User: How does this 83-residue minibinder sit on its target, a UspA-family nucleotide-binding universal stress protein from Acidaminobacter?

Target: MRKLLVPIDSNTLPDSLKKLLEDFVAVMDYEVTLIYVTPISRNQVHGDLMAFREENEALFEDLAKNMLSEVEAELKAVGIERIQKVHVMGDPAEEILKFAEAGEFHSIAMNSRGMSAVKRLLIGSVTNKIVHHATIPVIVVK

Starting design: EEEEEEEMEFPFIGFEARLEQIEPGLYALFVRKEGSDVEAPIIFAVDTFRFEGNSLITRAVLPDGRRRKIVFRFRSEEEEEEQ

The predicted pose of the binder on its target:
């Protein structure tokens, strides 16, 4: 069984990414892991802001949990059953790359929505960082 | 001693594909399930590649020094059950 990492940034997946997952999950025998990164980095935080982050961790976790569960429900509705959900805090690209490496993922699948391709494919700072630093293939759908 | 090479496989059944260089050392394999409107680029590091039968075999040395081999196998749905 192969592991697929799917970063999300909202409570829904674009239709193109859902269609790709439908086509690939059966062929690759993927288990899907949804990951959401709350973009609050520890290395930029001092004093009162650190306390704010710590005091609101449960809120951030609840918001992420709801977002992940809504996406999970969309995937289950199209017949994708083997789904894991993960929430972390930090820089999105760094945390996604770190998690993909630690979990020995086969591939990362991402959406390029909200980006116009520089050299026709990639302009998003997160997607661009992942494509150029990942040690595994990155599947990018429009 | 044999240097370990991490091997990965994409077993594409009923997919069409084309390969395109994006940048030096970085390629996209564009795949589409036959009859589908969705074409998906798979982006990965490539130092060398060759076609062998119904397979595309690629190799790269990753930034951390590990060696990666990726095998993309292409079979039609009709050919699958014969083998």
């Amino acid at each position: 069984m192969r592991k697929l990492l799917v970063p999300i940034d909202s409570n829904t997946l674009p239709d193109s990414l859902k269609k790709l997952l439908e086509d690939f999950v059966a062929v690759m025998d993927y288990e899907v892991t949804l990951i959401y990164v709350t973009p609050i980095s520890r290395n930029q935080v001092h004093g009162d802001l650190m306390a704010f982050r710590e005091e609101n961790e449960a809120l951030f976790e609840d918001l992420a949990k709801n977002m992940l569960s809504e996406v999970e429900a969309e995937l289950k509705a199209v017949g994708i059953e083997r789904i894991q959900k993960v929430h972390v805090m930090g820089d999105p690209a760094e945390e996604i790359l770190k998690f993909a490496e630690a979990g020995e993922f086969h591939s990362i699948a991402m959406n390029s929505r909200g980006m116009s391709a520089v050299k026709r494919l990639l302009i998003g700072s997160v997607t661009n960082k992942i494509v150029h630093h990942a040690t595994i293939p990155v599947i990018v759908v429009k | 001693e044999e240097e370990e090479e991490e091997e990965m496989e994409f077993p594409f059944i009923g997919f069409e594909a084309r390969l395109e260089q994006i940048e030096p050392g970085l390629y996209a394999l564009f795949v589409r399930k036959e009859g589908s409107d969705v074409e998906a680029p798979i982006i990965f590091a490539v130092d060398t590649f060759r076609f062998e039968g119904n397979s595309l075999i690629t190799r790269a040395v990753l930034p951390d020094g590990r060696r990666r081999k990726i095998v993309f196998r292409f079979r039609s749905e009709e050919e699958e059950e014969e083998q």

Reply: Binder Pro41 and Ile43 pair backbone to backbone with the target strand at Val140 and Val138. Binder Phe12, Phe15, Val31 and Ile42 gather around Phe24 on a target helix, while binder Phe10 lies against target Met28, His106 and Pro137. All structures and binding outcomes here are predictions, unsupported by experiment.

User: With that design as the reference, do leucine in place of Phe12 and arginine in place of Lys33 damage binding?

Reply: They do; predicted binding suffers greatly. Loop residue Phe12 originally touches target Phe24 and Met28, and Lys33 meets target Asp23. The candidate cannot be placed reliably, leaving the cause open.

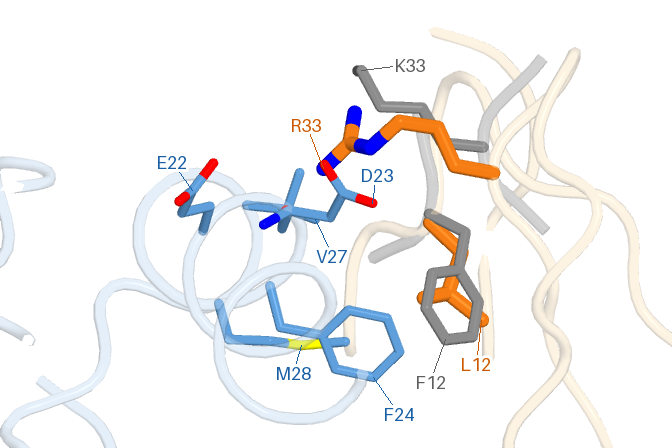
Binder mutations to Leu12 and Arg33 near target Asp23 and Phe24, with old side chains gray, new ones orange and target residues blue. The close-ups each come from a single predicted structure, whose polar contacts are dashed; some don't hold up in repeat predictions, and the text doesn't count them.

User: Is alanine in place of Phe12, with valine in place of Ile43, a downgrade?

Reply: Yes, a large predicted downgrade, with no dependable pose. Both side chains shrink, possibly uncovering target Phe24 and the patch around target Val131.

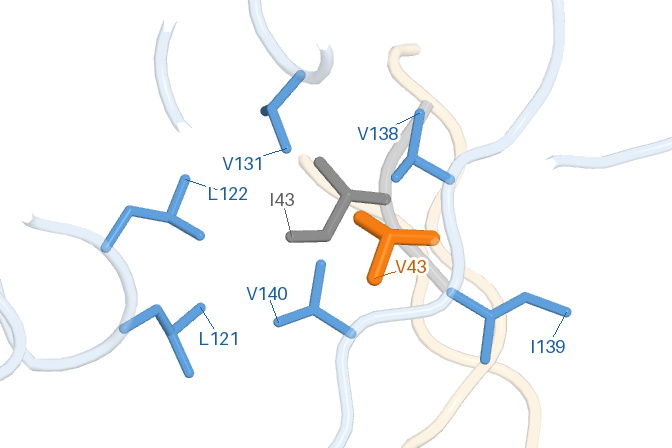
The mutation to binder Val43, overlaid near target Val131 and Val140.

User: Is binding enhanced by valine in place of both Phe10 and Phe12?

Reply: No, predicted binding is greatly diminished, and the placement is uncertain. Short valines may not reach target Met28, which both rings touch.

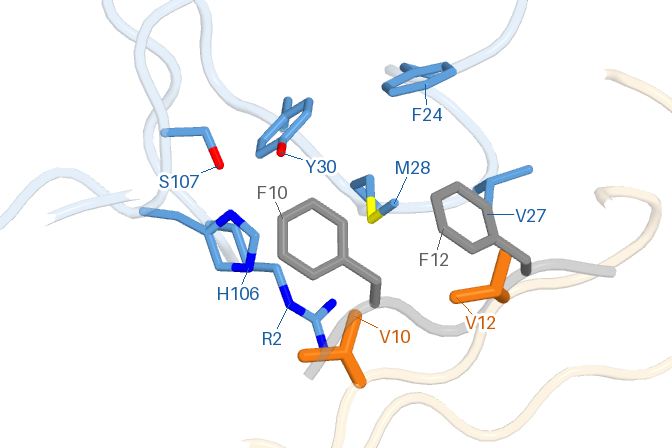
Mutations to binder Val10 and Val12, overlaid near target Phe24 and Met28.

User: Is the binder stickier with glutamine in place of Pro11, arginine in place of Glu23, leucine in place of Phe30 and tyrosine in place of Ser36?

Reply: No, it is predicted to be far less sticky. Pro11's packing against target Arg2 and Met28 and Glu23's hydrogen bond to target His132 are at risk, but no trustworthy pose shows their fate.

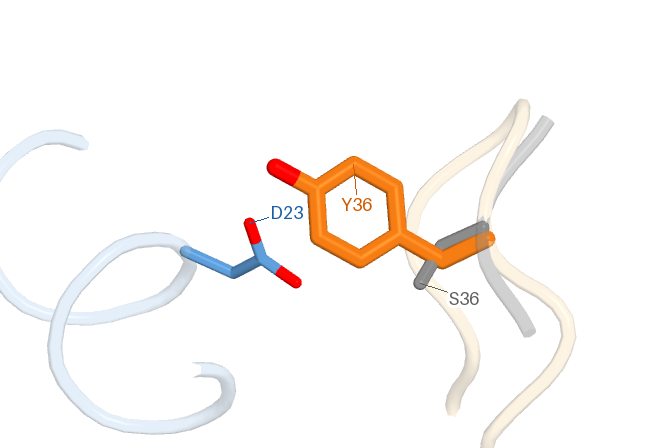
The mutation to binder Tyr36, overlaid near target Asp23.

User: Does a candidate with alanine in place of Pro41 and phenylalanine in place of Leu62 retain less affinity?

Reply: No, it holds more predicted affinity and becomes the reference. Ala41 keeps the backbone bond to target Val140, and Phe62 extends the packing from target Thr135 to Ile136. Alanine may suit a paired strand better than proline, though either mutation could be responsible.

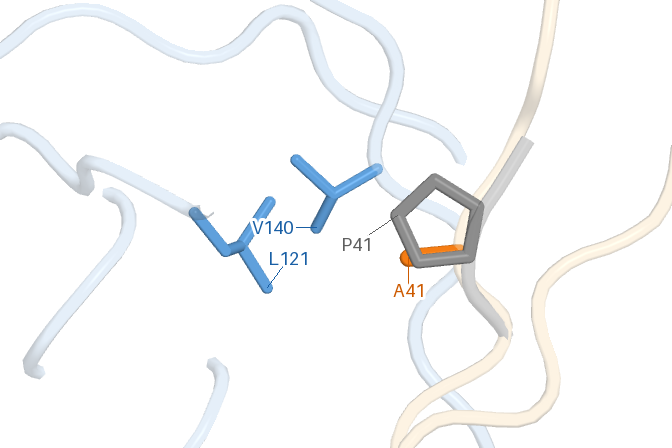
The mutation to binder Ala41 beside target Leu121 and Val140.

User: Does tyrosine in place of both Phe10 and Pro63 damage binding?

Reply: It doesn't; predicted binding is stable, and the reference stays. Tyr10 keeps the ring's packing and adds hydrogen bonds to target His106 and Ser107, without evident benefit. Tyr63, like proline, touches target His133.

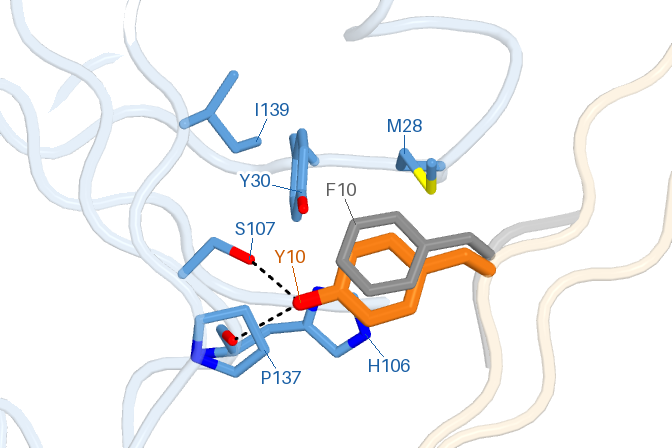
The mutation to binder Tyr10 beside target His106 and Ser107.

User: Is tryptophan in place of Phe12, with leucine in place of Ile42, a downgrade?

Reply: Yes, a predicted downgrade. Trp12 still meets target Phe24, and Leu42 keeps target Ile139 while adding Pro137. Binder Ala40 loses target Phe24, perhaps because the reshaped cluster fits less snugly.

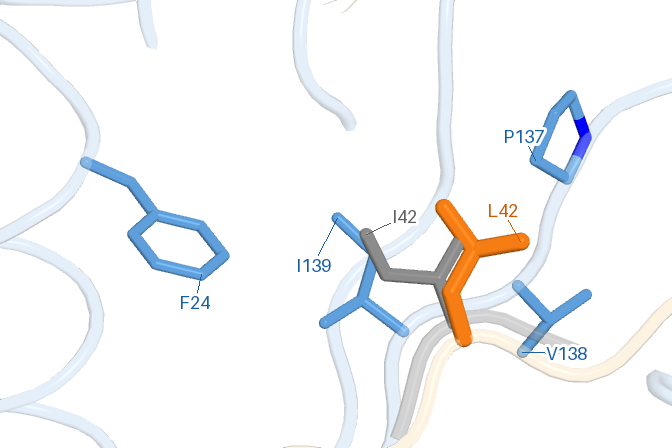
The mutation to binder Leu42 beside target Pro137 and Ile139.

User: Do aspartate in place of Phe12 and tyrosine in place of Ile42 enhance binding?

Reply: No, modelled binding falls sharply, and no reliable pose emerges. A charge and a hydroxyl may be unwelcome against the target's nonpolar Phe24 and Ile139.

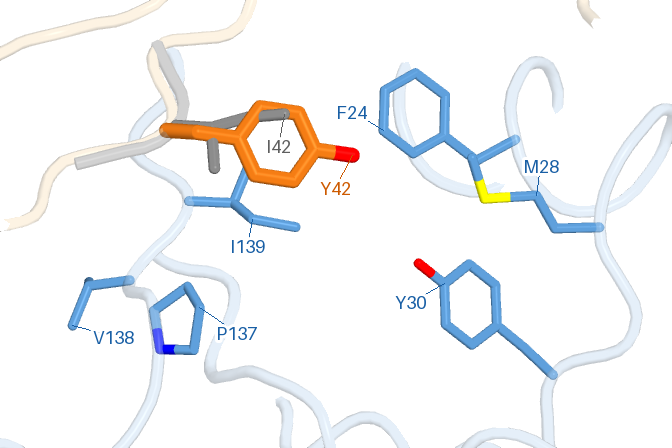
The mutation to binder Tyr42, overlaid near target Phe24 and Ile139.

User: Is the binder stickier with methionine in place of Glu9, arginine in place of Phe10, isoleucine in place of Phe15 and tryptophan in place of Phe44?

Reply: No, it is expected to be far less sticky. The pose shifts and the first strand loses its hold, including Glu9's salt bridge to target Arg2 and all of Phe10's packing. Ile15 keeps only target Phe24, while Trp44 rests on target Pro137.

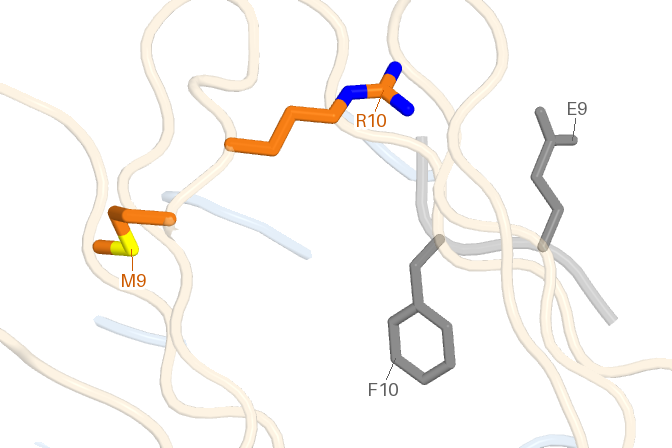
Mutations to binder Arg10 and Met9, with no target residue close enough to draw.

User: Is less affinity retained with glutamine in place of Phe10 and valine in place of Ile70?

Reply: Yes, far less is predicted, with no convincing pose. Ile70 only grazes target Pro137, so losing the well-packed Phe10 ring seems the likelier cause.

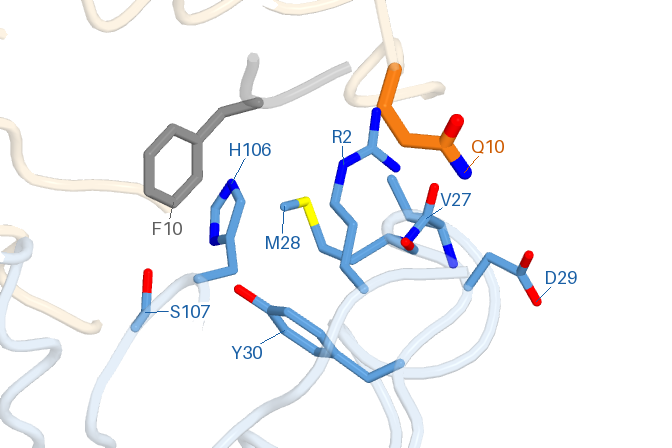
The mutation to binder Gln10, overlaid near target Met28 and His106.

User: Do tyrosine in place of Phe10, glycine in place of Phe12, glutamate in place of Arg18 and glutamine in place of Glu39 damage binding?

Reply: They do; computed binding suffers badly. Gly12 gives up target Phe24, and Tyr10 leaves its usual site for that ring. Binder positions 18 and 39 remain peripheral. Since tyrosine is tolerated earlier, glycine is a plausible culprit.

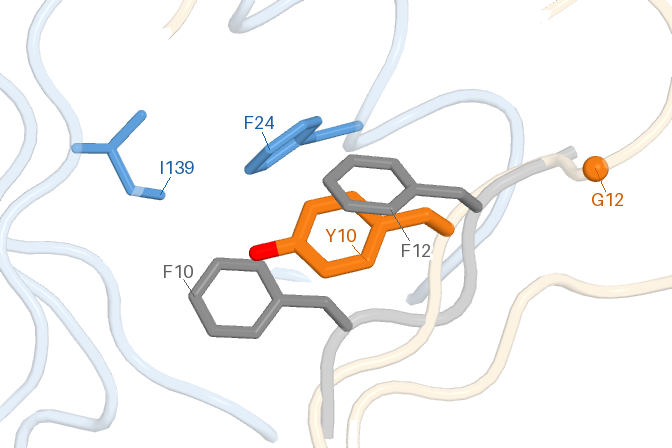
Mutations to binder Tyr10 and Gly12, with target Phe24 and Ile139.

User: Is leucine in place of both Ala41 and Ile43 a downgrade?

Reply: Yes, a steep predicted downgrade. Both backbone bonds survive, but Leu43 loses target Leu121 and Val140, keeping Val131. Isoleucine's branching near the backbone may fit this strand better.

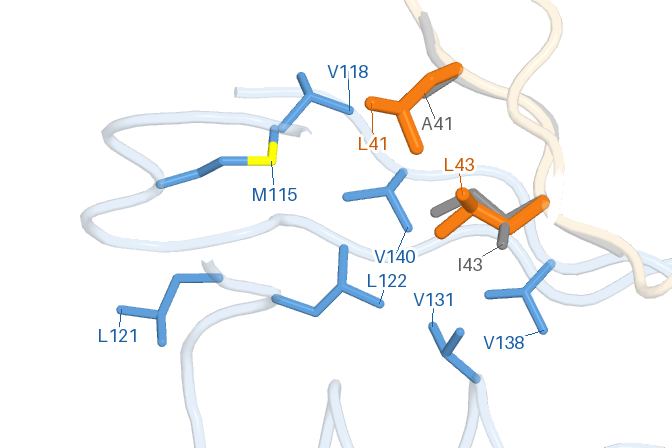
Mutations to binder Leu41 and Leu43 near target Leu121, Val131 and Val140.

User: Is binding enhanced by leucine in place of Phe12 and glycine in place of Ala17?

Reply: Yes, predicted binding is enhanced, making this the reference. Leu12 still touches target Phe24, and binder position 17 has no steady contact either way, so contacts don't explain the gain.

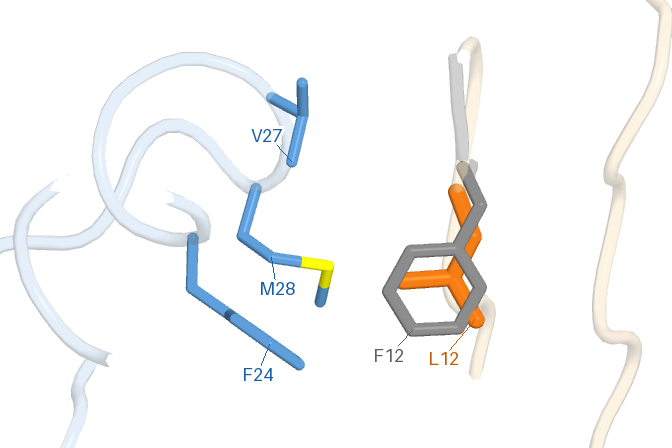
The mutation to binder Leu12 near target Phe24, Val27 and Met28.

User: Do glycine in place of Val46 and asparagine in place of Asp64 make the binder stickier?

Reply: No, it is modelled as less sticky. Asn64 removes a like-charge pairing with target Glu101 but loses packing against target Thr135. Binder position 46 stays off the interface, though glycine may loosen its loop.

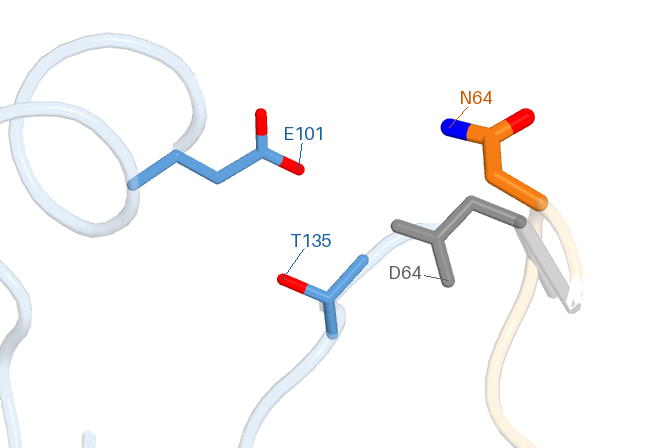
The mutation to binder Asn64 near target Glu101 and Thr135.

User: Is less affinity retained with leucine in place of Pro11 and histidine in place of Ser36?

Reply: No, predicted affinity is about the same, so the reference stands. Leu11 trades target Arg2 for Val27, perhaps offsetting the loss of Ser36's hydrogen bond to target Asp23.

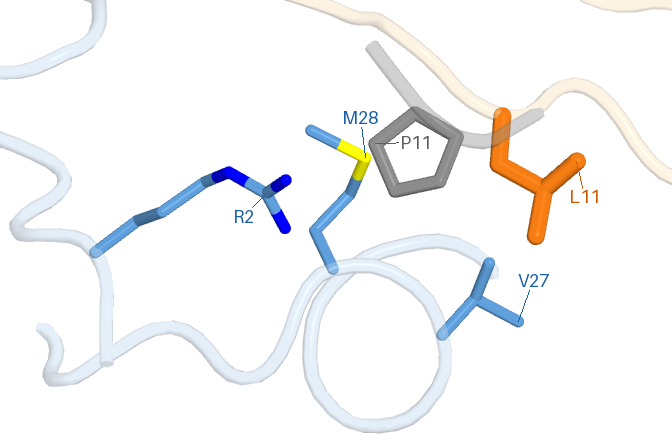
The mutation to binder Leu11 near target Arg2, Val27 and Met28.

User: Do serine in place of Phe10 and histidine in place of Ile42 damage binding?

Reply: They do; predicted binding suffers severely. Ser10 hydrogen-bonds to target His106 but loses the ring's packing, and His42 puts a polar group against target Phe24 and Ile139. Both probably weaken hydrophobic contact.

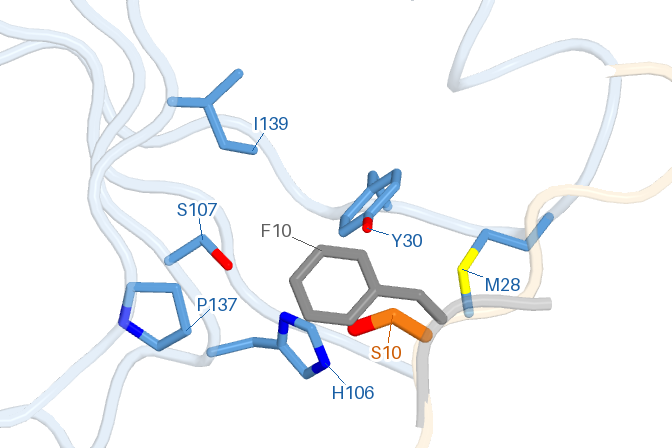
The mutation to binder Ser10 near target Met28, His106 and Pro137.

User: Is it a downgrade to have glutamine in place of Asp37, methionine in place of Ala40, phenylalanine in place of Ile42 and tyrosine in place of Pro63?

Reply: Yes, a computed downgrade. Met40 reaches more of the target helix, Phe42 keeps target Ile139, and Tyr63 adds a backbone bond to target Ala134. However, Gln37 makes no steady contact, and binder Glu9 loses target Arg2 and His106, suggesting that the added bulk displaces the first strand.

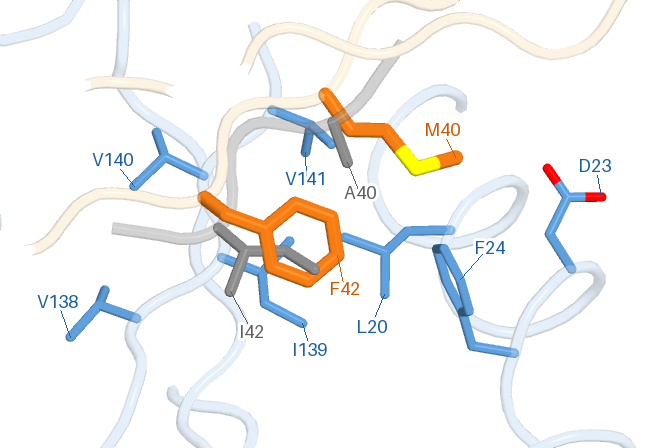
Mutations to binder Met40 and Phe42 near target Leu20, Phe24 and Ile139.

User: Is binding enhanced by isoleucine in place of both Phe10 and Val31, aspartate in place of Pro11 and arginine in place of Lys33?

Reply: No, predicted binding is greatly diminished. Ile10 loses target Met28 and Pro137, and Asp11 loses target Arg2. Ile31 keeps target Phe24, and Arg33's new salt bridge to target Asp23 apparently cannot compensate.

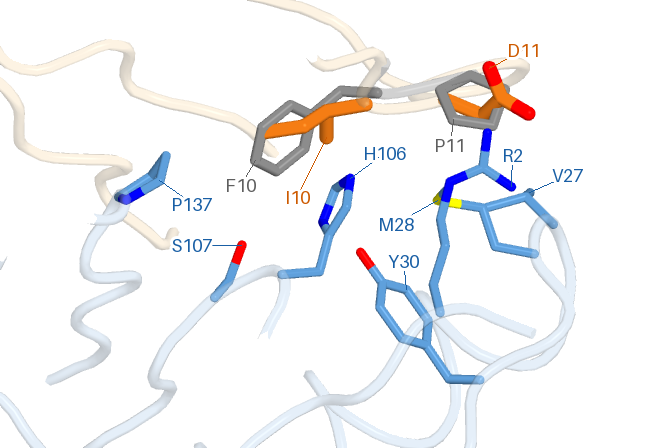
Mutations to binder Ile10 and Asp11 near target Arg2, Met28 and His106.

User: Is the binder stickier with leucine in place of Glu7, proline in place of Asp37, tyrosine in place of Phe49 and alanine in place of Glu81?

Reply: Yes, it is predicted to be stickier and becomes the reference. Pro37 rests against target Lys19, which aspartate only brushes, and may stiffen its loop. The other three make no steady target contact but could contribute indirectly.

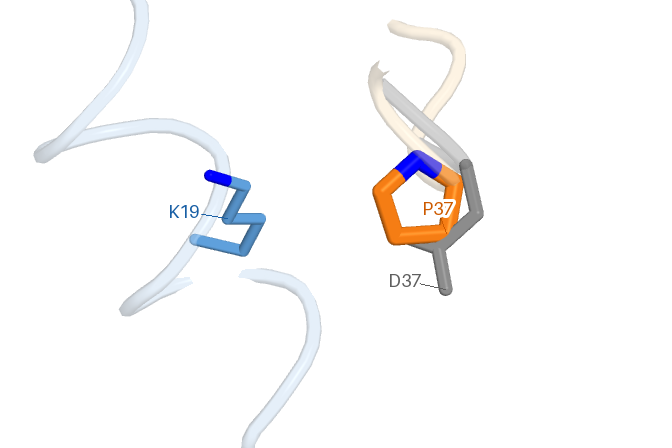
The mutation to binder Pro37 beside target Lys19.

User: Which design is best overall?

Reply: This last candidate, whose confidently predicted interface is far better than the starting one. It carries Leu7, Leu12, Gly17, Pro37, Ala41, Tyr49, Phe62 and Ala81.

Final design: EEEEEELMEFPLIGFEGRLEQIEPGLYALFVRKEGSPVEAAIIFAVDTYRFEGNSLITRAVFPDGRRRKIVFRFRSEEEEAEQ

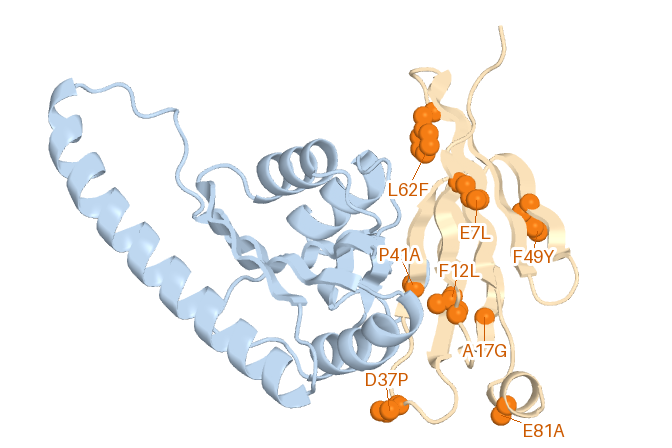
The final complex, with the target pale blue, the binder pale orange and mutated side chains as orange spheres.

User: What does this target want from a binder?

Reply: The predictions favor a strand paired with target Val138 and Val140, carrying alanine at binder position 41 and isoleucines at 42 and 43. They favor an aromatic ring at binder position 10 against target Met28, His106 and Pro137, with binder Glu9 bridging to target Arg2. Target Phe24 is best surrounded by nonpolar side chains such as binder Leu12, Phe15, Val31 and Ala40, while binder Pro37 and Phe62 pack at the edges.

Candidates with small or polar aliphatic replacements at binder position 10, very small or charged ones at 12, or bulkier or rebranched side chains across 40 to 43 all fare worse in prediction. Those mutations come in combinations, so each individual preference remains an inference.